Client: The target is Entner-Doudoroff aldolase from Micrococcales.

Target sequence: MPSSFFETHLEAAPIIAILRGLSTPSTVELAQRCWEAGIRLVEVPAQSPAALDAITAAAEYADGITRFIGAGTICTAADTVAAHASGAQFLVSPGTFPDSIRAAAELKLPYLPGVGTATEMHTALSLGLHVQKLFPADSIRPQTIKTFAGPYPTVRLVAVGGVTPASAPDYLNAGALGVGVGNALSDERALREFSTLIPNR

Starting minibinder sequence: SELEKIEKKLEKLKKRLIKERGNSSESQELIGFIDHIYRVAKRLYRKVKKGKMKDKEDFEKKKKAIEKYLENVADKVLKFLKSP

This is the structural model for those sequences.
């Protein structure tokens, strides 16, 4: 069940690390630091051949048990195929793109679709995806998560975009399944602060 | 070997891109994808050579993924070469 993947791992560690625009060695190094801190889900936006190389290299260290590497910025079926070939274990998109979602379903890859409207949430649900990325989170008050729960009570939201150590608890307390956090995690202090959100650390 | 067949196909695409469009940023990006396909394929077949790929179903799944990726990039290259 693709959607059960995100619930399982975000309930254990409610953070997706998003490692954008780093070199392959820096991506591997930071991914390992994130996994050592208890973060399970590490995503690399797959916007270039260099990003796909970074995914492939990081996949050597992703055990598929508590350490996972994923590909972000998935927009097309071809993006899904390239990410899968590269060793990505889950996919994330900035929006709701039925062709890429269907391609991921055929490959049995967990897929986290981006949503910002009720229409996108409904579309993602109709394609079988109840865990969804609320993007961009910093332009929306955290209480908006509760508002979306009214018409879509089965949807679980991951808040992504501009989330800080100070704001992450607000999204989680409002009912977010997790938060997505970018390259701020390269700072040891920030990584430590975010890791306090992980139960039983 | 199958890796040699993949390599020859990728080299043919790469040589044609360099010859016909070698100075464009899109040609350089497509060459980047071609090079990435080769690295992924080489990595898979290296694991087979070392005896680390014993699950036939997993190997065939990964081989199929590489072939589809190559097909998609080849289509993009040919479409690009036909453009004005």
């Amino acid at each position: 069940m693709p959607s059960s993947f995100f619930e399982t791992h975000l309930e254990a560690a409610p953070i997706i690390a998003i490692l954008r625009g780093l070199s392959t060695p820096s991506t591997v190094e930071l991914a390992q630091r994130c996994w050592e801190a208890g973060i399970r889900l590490v995503e690399v936006p797959a916007q270039s051949p260099a990003a796909l190389d970074a995914i492939t290299a990081a996949a050597e260290y992703a055990d598929g048990i508590t350490r996972f590497i994923g590909a972000g910025t998935i927009c097309t079926a071809a993006d899904t195929v390239a990410a899968h070939a590269s060793g990505a274990q889950f996919l994330v998109s900035p929006g709701t793109f039925p062709d890429s979602i269907r391609a991921a379903a055929e490959l049995k890859l967990p897929y986290l679709p981006g949503v910002g409207t009720a229409t996108e949430m409904h579309t993602a649900l109709s394609l079988g995806l109840h865990v969804q990325k609320l993007f961009p989170a910093d332009s929306i008050r955290p209480q908006t998560i509760k508002t979306f729960a009214g018409p879509y009570p089965t949807v679980r939201l991951v808040a992504v975009g501009g989330v800080t150590p100070a704001s992450a608890p607000d999204y989680l307390n409002a009912g977010a399944l997790g938060v997505g956090v970018g390259n701020a995690l390269s700072d040891e202090r920030a990584l430590r602060e975010f890791s306090t959100l992980i139960p039983n650390r | 070997s199958e890796l040699e067949k993949i390599e020859k196909k990728l080299e043919k695409l790469k040589k044609r891109l360099i010859k016909e469009r070698g100075n464009s940023s899109e040609s350089q990006e497509l060459i980047g994808f071609i090079d990435h396909i080769y690295r992924v394929a080489k990595r898979l077949y290296r694991k087979v050579k070392k005896g680390k790929m014993k699950d036939k179903e997993d190997f065939e799944k990964k081989k199929k993924a590489i072939e589809k990726y190559l097909e998609n990039v080849a289509d993009k290259v040919l479409k690009f070469l036909k453009s004005p």

All structures and binding effects discussed here are computed, and none is measured.

How does a binder mutant with His36Tyr, Ala65Phe and Asn72Glu fare?

Consultant: It scores far below the starting design. In the binder's second helix, His36 originally lies against target Leu52, Asp53 and Ser86, hydrogen bonding to Thr56 and the Leu52 backbone. In its third helix, Ala65 meets target His84 and Ala85, while Asn72 grazes the target. The mutant has no reliable placement. Larger rings may crowd the interface, but no single replacement can be blamed.

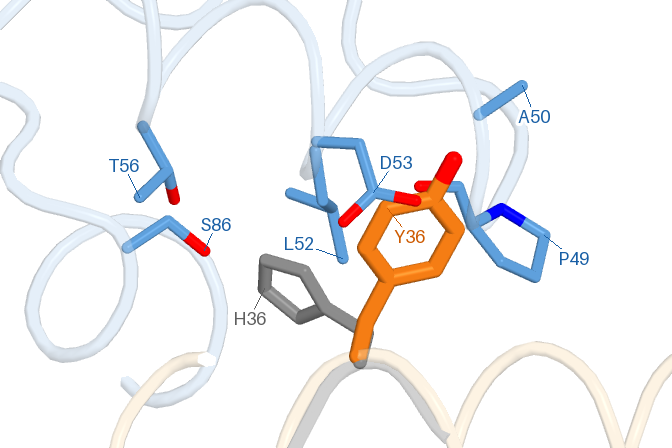
His36Tyr is overlaid on the earlier pose near target Leu52, Asp53 and Thr56, with the old side chain gray, the new one orange and target residues blue. The close-ups each come from a single predicted structure, whose polar contacts are dashed; a bond that most other predictions lack is treated as absent in the text.

Client: What about His36Phe with Ile66Val?

Consultant: That is a large predicted loss, with no dependable bound structure. Phenylalanine keeps a ring at binder position 36 but lacks histidine's hydrogen-bonding nitrogens. Binder Ile66 only brushes target Ala85, so the histidine replacement is the likelier cause.

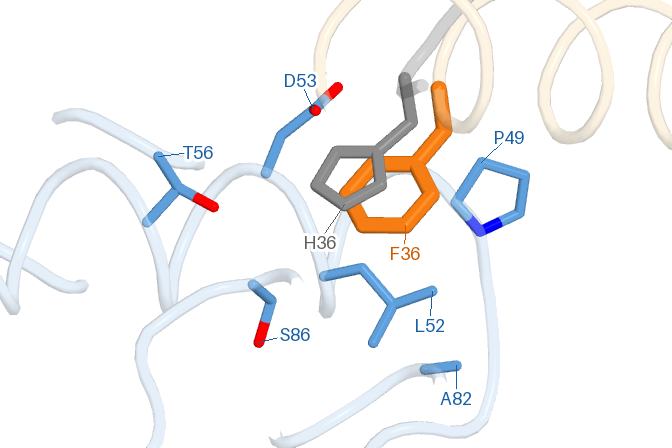
His36Phe is shown among target Leu52, Asp53, Thr56 and Ser86.

Client: And Phe33Val, Tyr69Lys and Asn72Val?

Consultant: This mutant is predicted to bind far more weakly, and its position on the target is uncertain. Binder Phe33 normally rests on target Ser48, Pro49 and Leu52, and binder Tyr69 on target Ala82 and Ala85. A short valine and a charged lysine probably cover these largely nonpolar patches poorly.

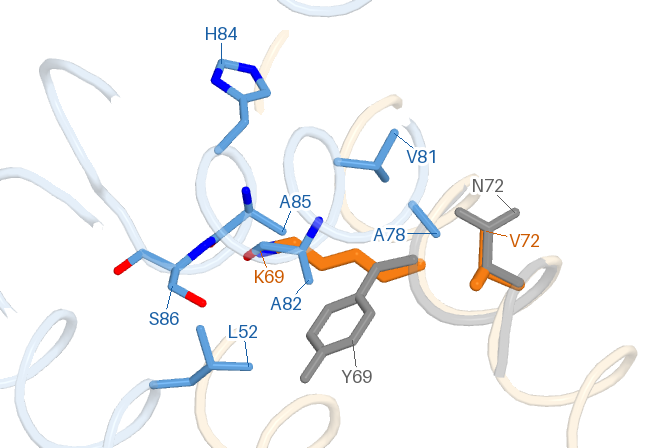
Tyr69Lys and Asn72Val are overlaid on the earlier pose near target Ala78, Val81, Ala82 and Ala85.

Client: What happens with Lys47Pro, Ala65Gly and Lys68Pro?

Consultant: The score is about level, so the starting design remains the running best. Binder position 47 loses its salt bridge to target Glu60, and Gly65 only skims the surface that alanine rested on. However, Pro68 keeps the contact with target Val81, and binder Val40 gains packing against target Ala85. Proline and glycine usually destabilize helices, and the contacts don't fully explain their tolerance here.

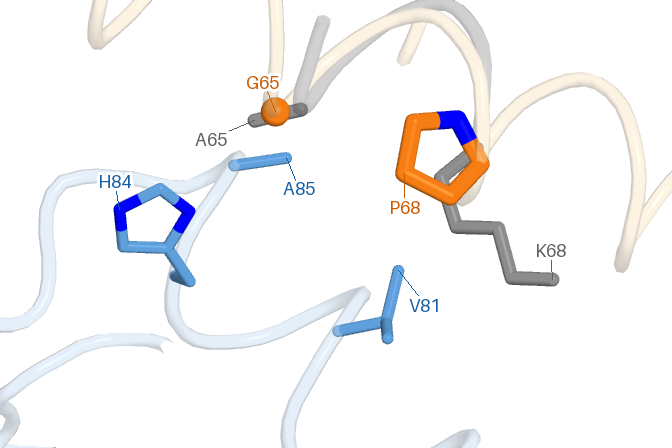
Ala65Gly and Lys68Pro appear beside target Val81, His84 and Ala85.

Client: How do Phe33Gly, His36Gln and Arg43Glu do together?

Consultant: They are computed to be strongly unfavorable, leaving no trustworthy binding arrangement. Binder Arg43 lies against target Thr56 and forms a salt bridge with Glu60, which a glutamate would be expected to repel. The binder also gives up both rings next to target Leu52, so several causes are plausible.

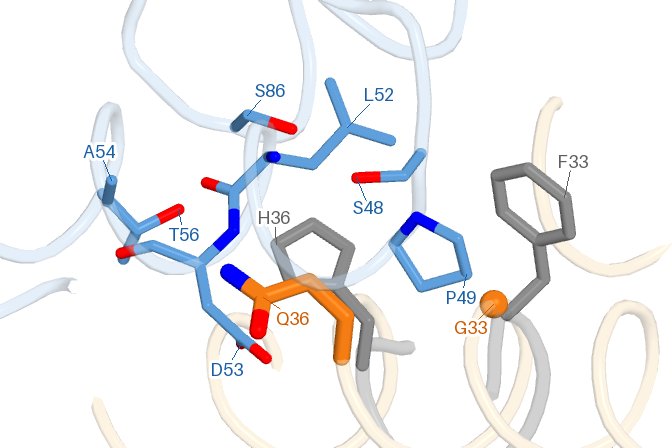
His36Gln and Phe33Gly are superimposed on the earlier pose by target Pro49, Leu52 and Asp53.

Client: What of Arg43Val, Lys61Arg and Asn72Asp?

Consultant: That mutant scores below the running best. Val43 barely reaches target Glu60, losing arginine's salt bridge and its packing against target Thr56. Binder positions 61 and 72 remain marginal contacts, while binder Phe33 loses its packing against target Ser48. The lost charge pair is a reasonable explanation, though it isn't isolated.

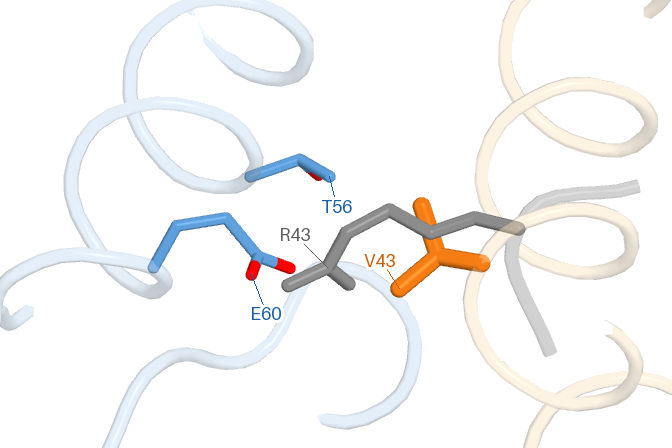
Arg43Val is shown with target Thr56 and Glu60.

Client: Suppose the replacements are Glu29Ser and Asn72Arg.

Consultant: The result is a large predicted loss, and the binder can't be placed reliably. Its Glu29 originally leans on target Pro49, and its Asn72 lightly touches target Ala78 and Val81. Serine may lose packing and arginine may suit that nonpolar spot poorly, but such modest contacts don't explain the size of the drop.

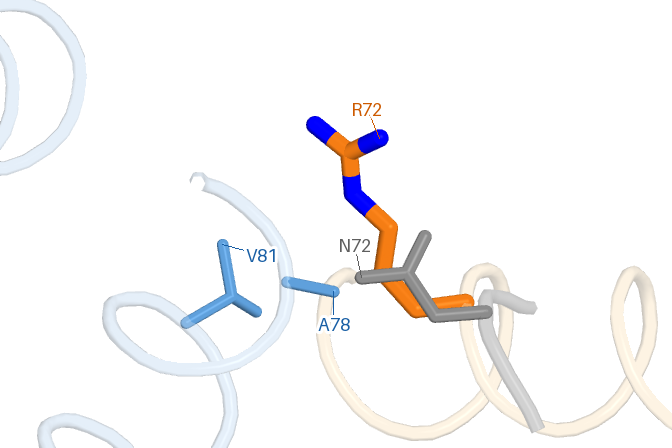
Asn72Arg appears near target Ala78 and Val81.

Client: How about Gly32Val with Arg43His?

Consultant: It is far inferior by the score, with no convincing complex. Binder Gly32 just grazes target Pro49, where a branched valine might not fit. Histidine is shorter than arginine and mostly neutral, so it probably can't maintain the salt bridge to target Glu60.

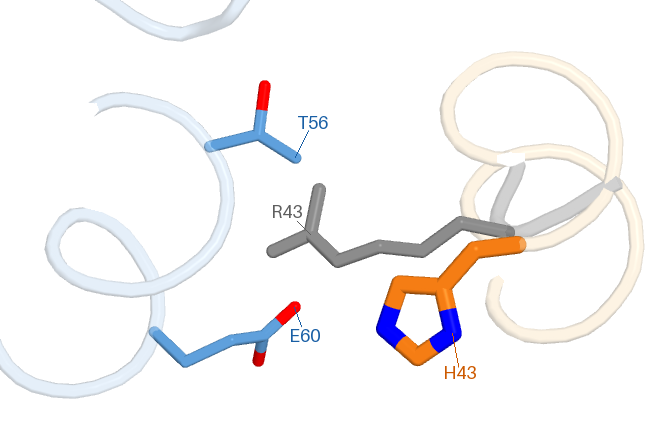
Arg43His is laid onto the earlier pose beside target Thr56 and Glu60.

Client: And Phe33Gly with Ile66His?

Consultant: Binding is predicted to be much weaker, and the bound geometry is unresolved. Glycine removes the ring covering target Ser48, Pro49 and Leu52, and may loosen the binder's helix. That fits the other mutants lacking this ring, although the new histidine near target Ala85 could contribute.

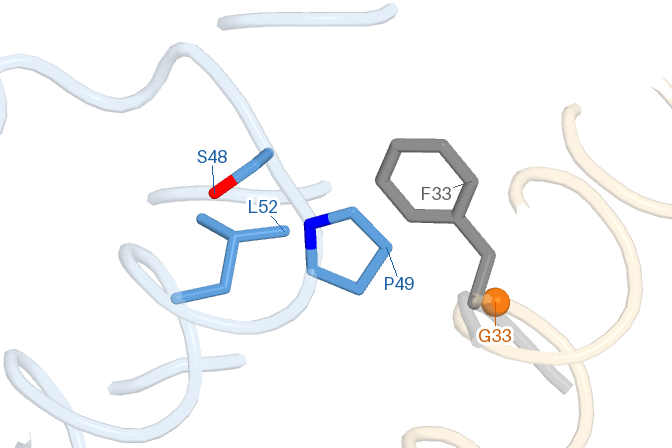
Phe33Gly is overlaid on the earlier pose with target Ser48, Pro49 and Leu52.

Client: What do His36Phe and Arg39Asn give?

Consultant: They score far below the running best and yield no reliable placement. Both original binder residues meet target Asp53, His36 by packing and Arg39 through a salt bridge. The replacements would plausibly leave that carboxylate beside a nonpolar ring and without its positive partner.

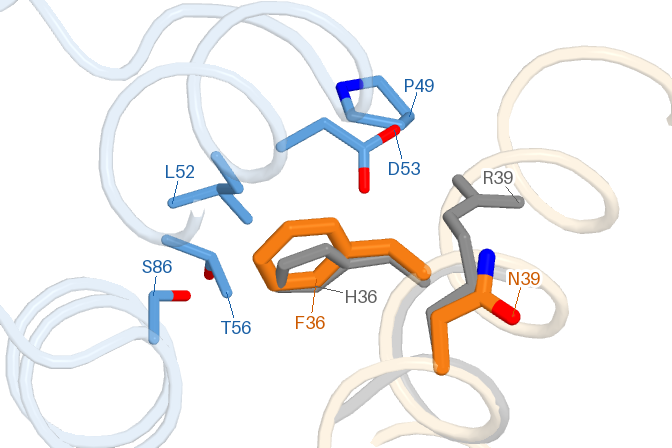
His36Phe and Arg39Asn are set on the earlier pose near target Leu52, Asp53 and Thr56.

Client: How does the combination of His36Trp, Arg43Lys and Ala65Leu compare?

Consultant: It is computed to be highly unfavorable, with the binder's position left uncertain. Lysine keeps the positive charge that pairs with target Glu60. Tryptophan, though, may overfill histidine's place by target Leu52 and Ser86, and leucine may crowd target His84 and Ala85. Their effects can't be separated.

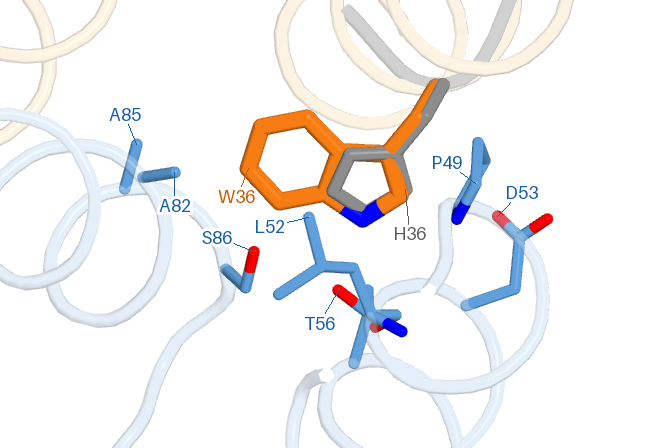
His36Trp is superimposed on the earlier pose among target Leu52, Asp53, Thr56 and Ser86.

Client: What about Phe33Tyr and Val40Ile?

Consultant: This is a predicted gain, and the mutant becomes the running best. Tyr33 keeps the ring's contacts with target Ser48, Pro49 and Leu52. Where binder Val40 only brushed target Thr56 and Ala85, Ile40 packs against both. Its extra carbon probably fills a gap between them, although the tyrosine may share the credit.

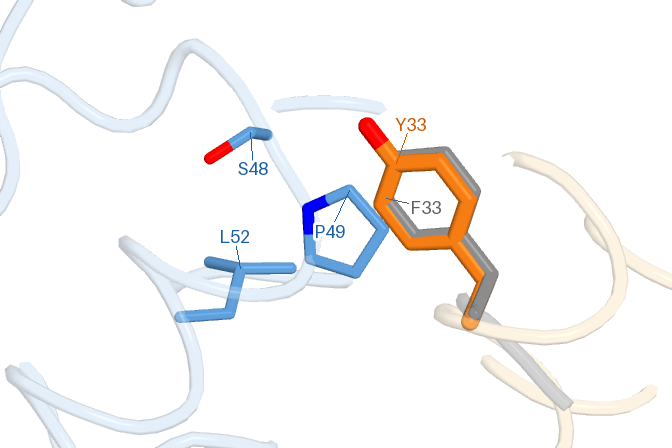
Phe33Tyr is shown against target Ser48, Pro49 and Leu52.

Client: On that background, what do Tyr38Arg, Tyr45Phe and Tyr69Phe do?

Consultant: The mutant is predicted to bind more tightly, and all three replacements carry forward. Binder positions 38 and 45 have no persistent target contact before or after. Phe69 keeps target Ala82 and Ala85 and adds Leu52, suggesting that the ring settles into this nonpolar patch better without its hydroxyl.

Binder His36 now hydrogen bonds to target Asp53 and Ser86 instead of Thr56 and the Leu52 backbone, and loses its packing against Ser86. Binder Arg43 also recovers the salt bridge to target Glu60 seen in the starting design. Any of the replacements could contribute.

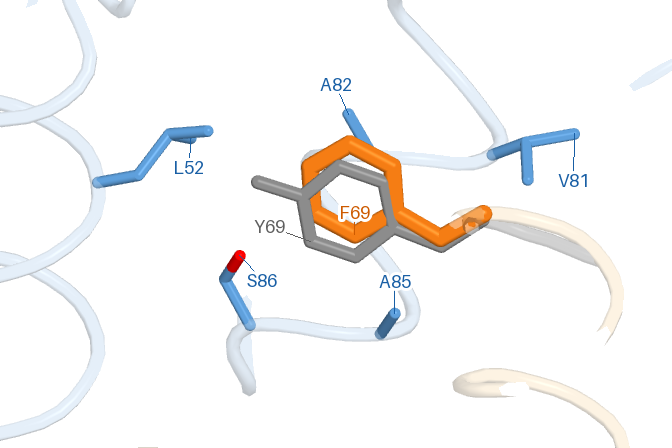
Tyr69Phe appears with target Leu52, Ala82 and Ala85.

Client: What comes of Glu29Arg, Ala65Val and Phe69Tyr?

Consultant: This mutant is inferior by the score, so the running best stands. Tyr69 loses target Leu52, and binder His36 trades its hydrogen bonds to target Asp53 and Ser86 for one to Thr56. That partial reversal supports a preference for phenylalanine without proving it.

Arg29 skims target Gln47, Ser48 and Pro49, where glutamate only grazed Pro49. Val65 adds target His84, and binder Asn72 settles against target Ala78, so added contacts need not mean a predicted gain.

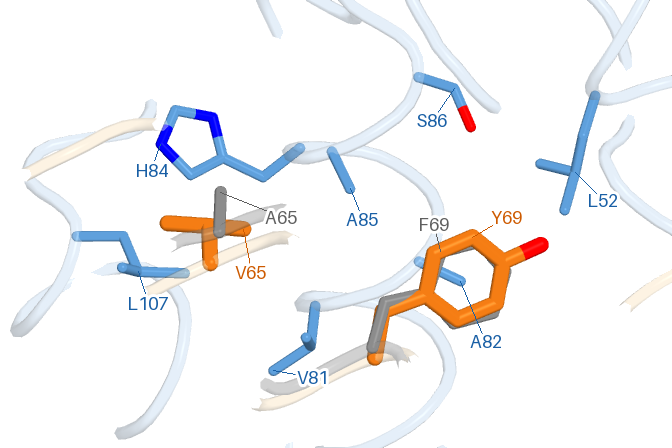
Phe69Tyr and Ala65Val are shown near target Leu52, Ala82, His84 and Ala85.

Client: And His36Met with Ile40Phe?

Consultant: The pair brings a large predicted loss and no dependable complex. Methionine can't reproduce histidine's hydrogen bonds to target Asp53 and Ser86. Phenylalanine may also be too bulky for the space isoleucine occupies between target Thr56 and Ala85.

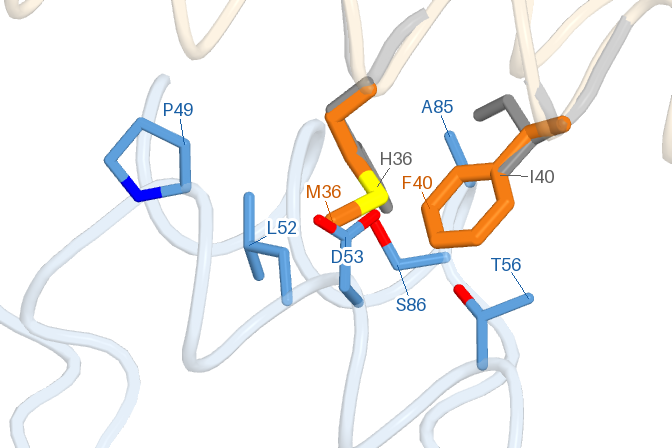
His36Met and Ile40Phe are overlaid on the earlier pose by target Asp53, Thr56, Ala85 and Ser86.

Client: How do Tyr33Ile, Lys47Asn and Ala65Tyr fare?

Consultant: They score far below the running best, with no credible bound arrangement. The binder loses its ring over target Pro49 and a salt bridge to target Glu60, and gains bulk where alanine met target Ala85. An earlier mutant tolerates losing Lys47, so the other two replacements seem likelier causes.

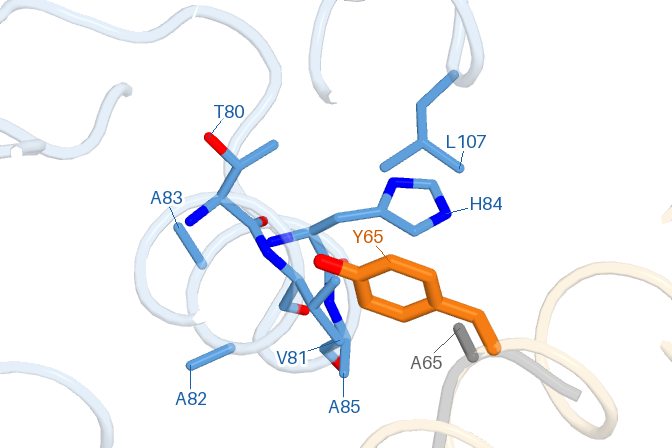
Ala65Tyr is laid onto the earlier pose near target Val81, His84 and Ala85.

Client: Which design is best overall?

Consultant: The one carrying Phe33Tyr, Tyr38Arg, Val40Ile, Tyr45Phe and Tyr69Phe. It scores far above the starting design, and its interface is predicted with confidence.

Final sequence: SELEKIEKKLEKLKKRLIKERGNSSESQELIGYIDHIRRIAKRLFRKVKKGKMKDKEDFEKKKKAIEKFLENVADKVLKFLKSP

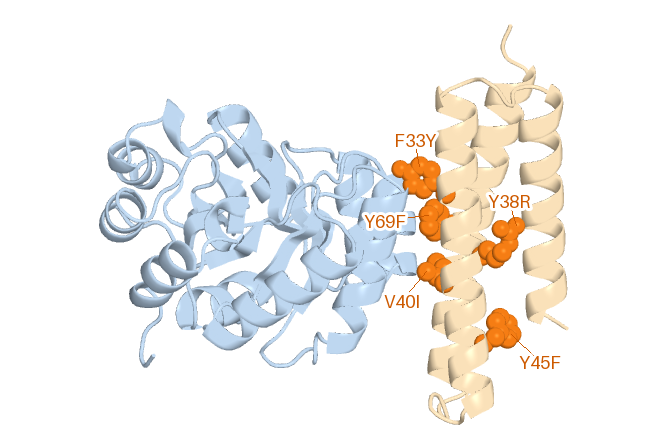
The whole final complex has the target in pale blue and the binder in pale orange, with side chains that differ from the start as orange spheres.

Client: What does this target want from a binder?

Consultant: The predictions favor two helices presenting a closely fitted, mostly nonpolar surface. That means an aromatic ring at binder position 33 over target Ser48, Pro49 and Leu52, isoleucine at 40 between target Thr56 and Ala85, and phenylalanine at 69 against target Leu52, Ala82 and Ala85. A small residue at 65 suits target Ala85, while binder Lys68 rests on target Val81.

For polar contacts, they favor binder His36 hydrogen bonding to target Asp53 and Ser86, Arg39 pairing with target Asp53, and Arg43 pairing with target Glu60. Binder Lys47 also meets that glutamate but appears more dispensable.

They disfavor replacing His36 or Arg43, removing the ring at 33, and adding bulk at 65. Every mutant combines several replacements, so these preferences are inferred from recurring patterns.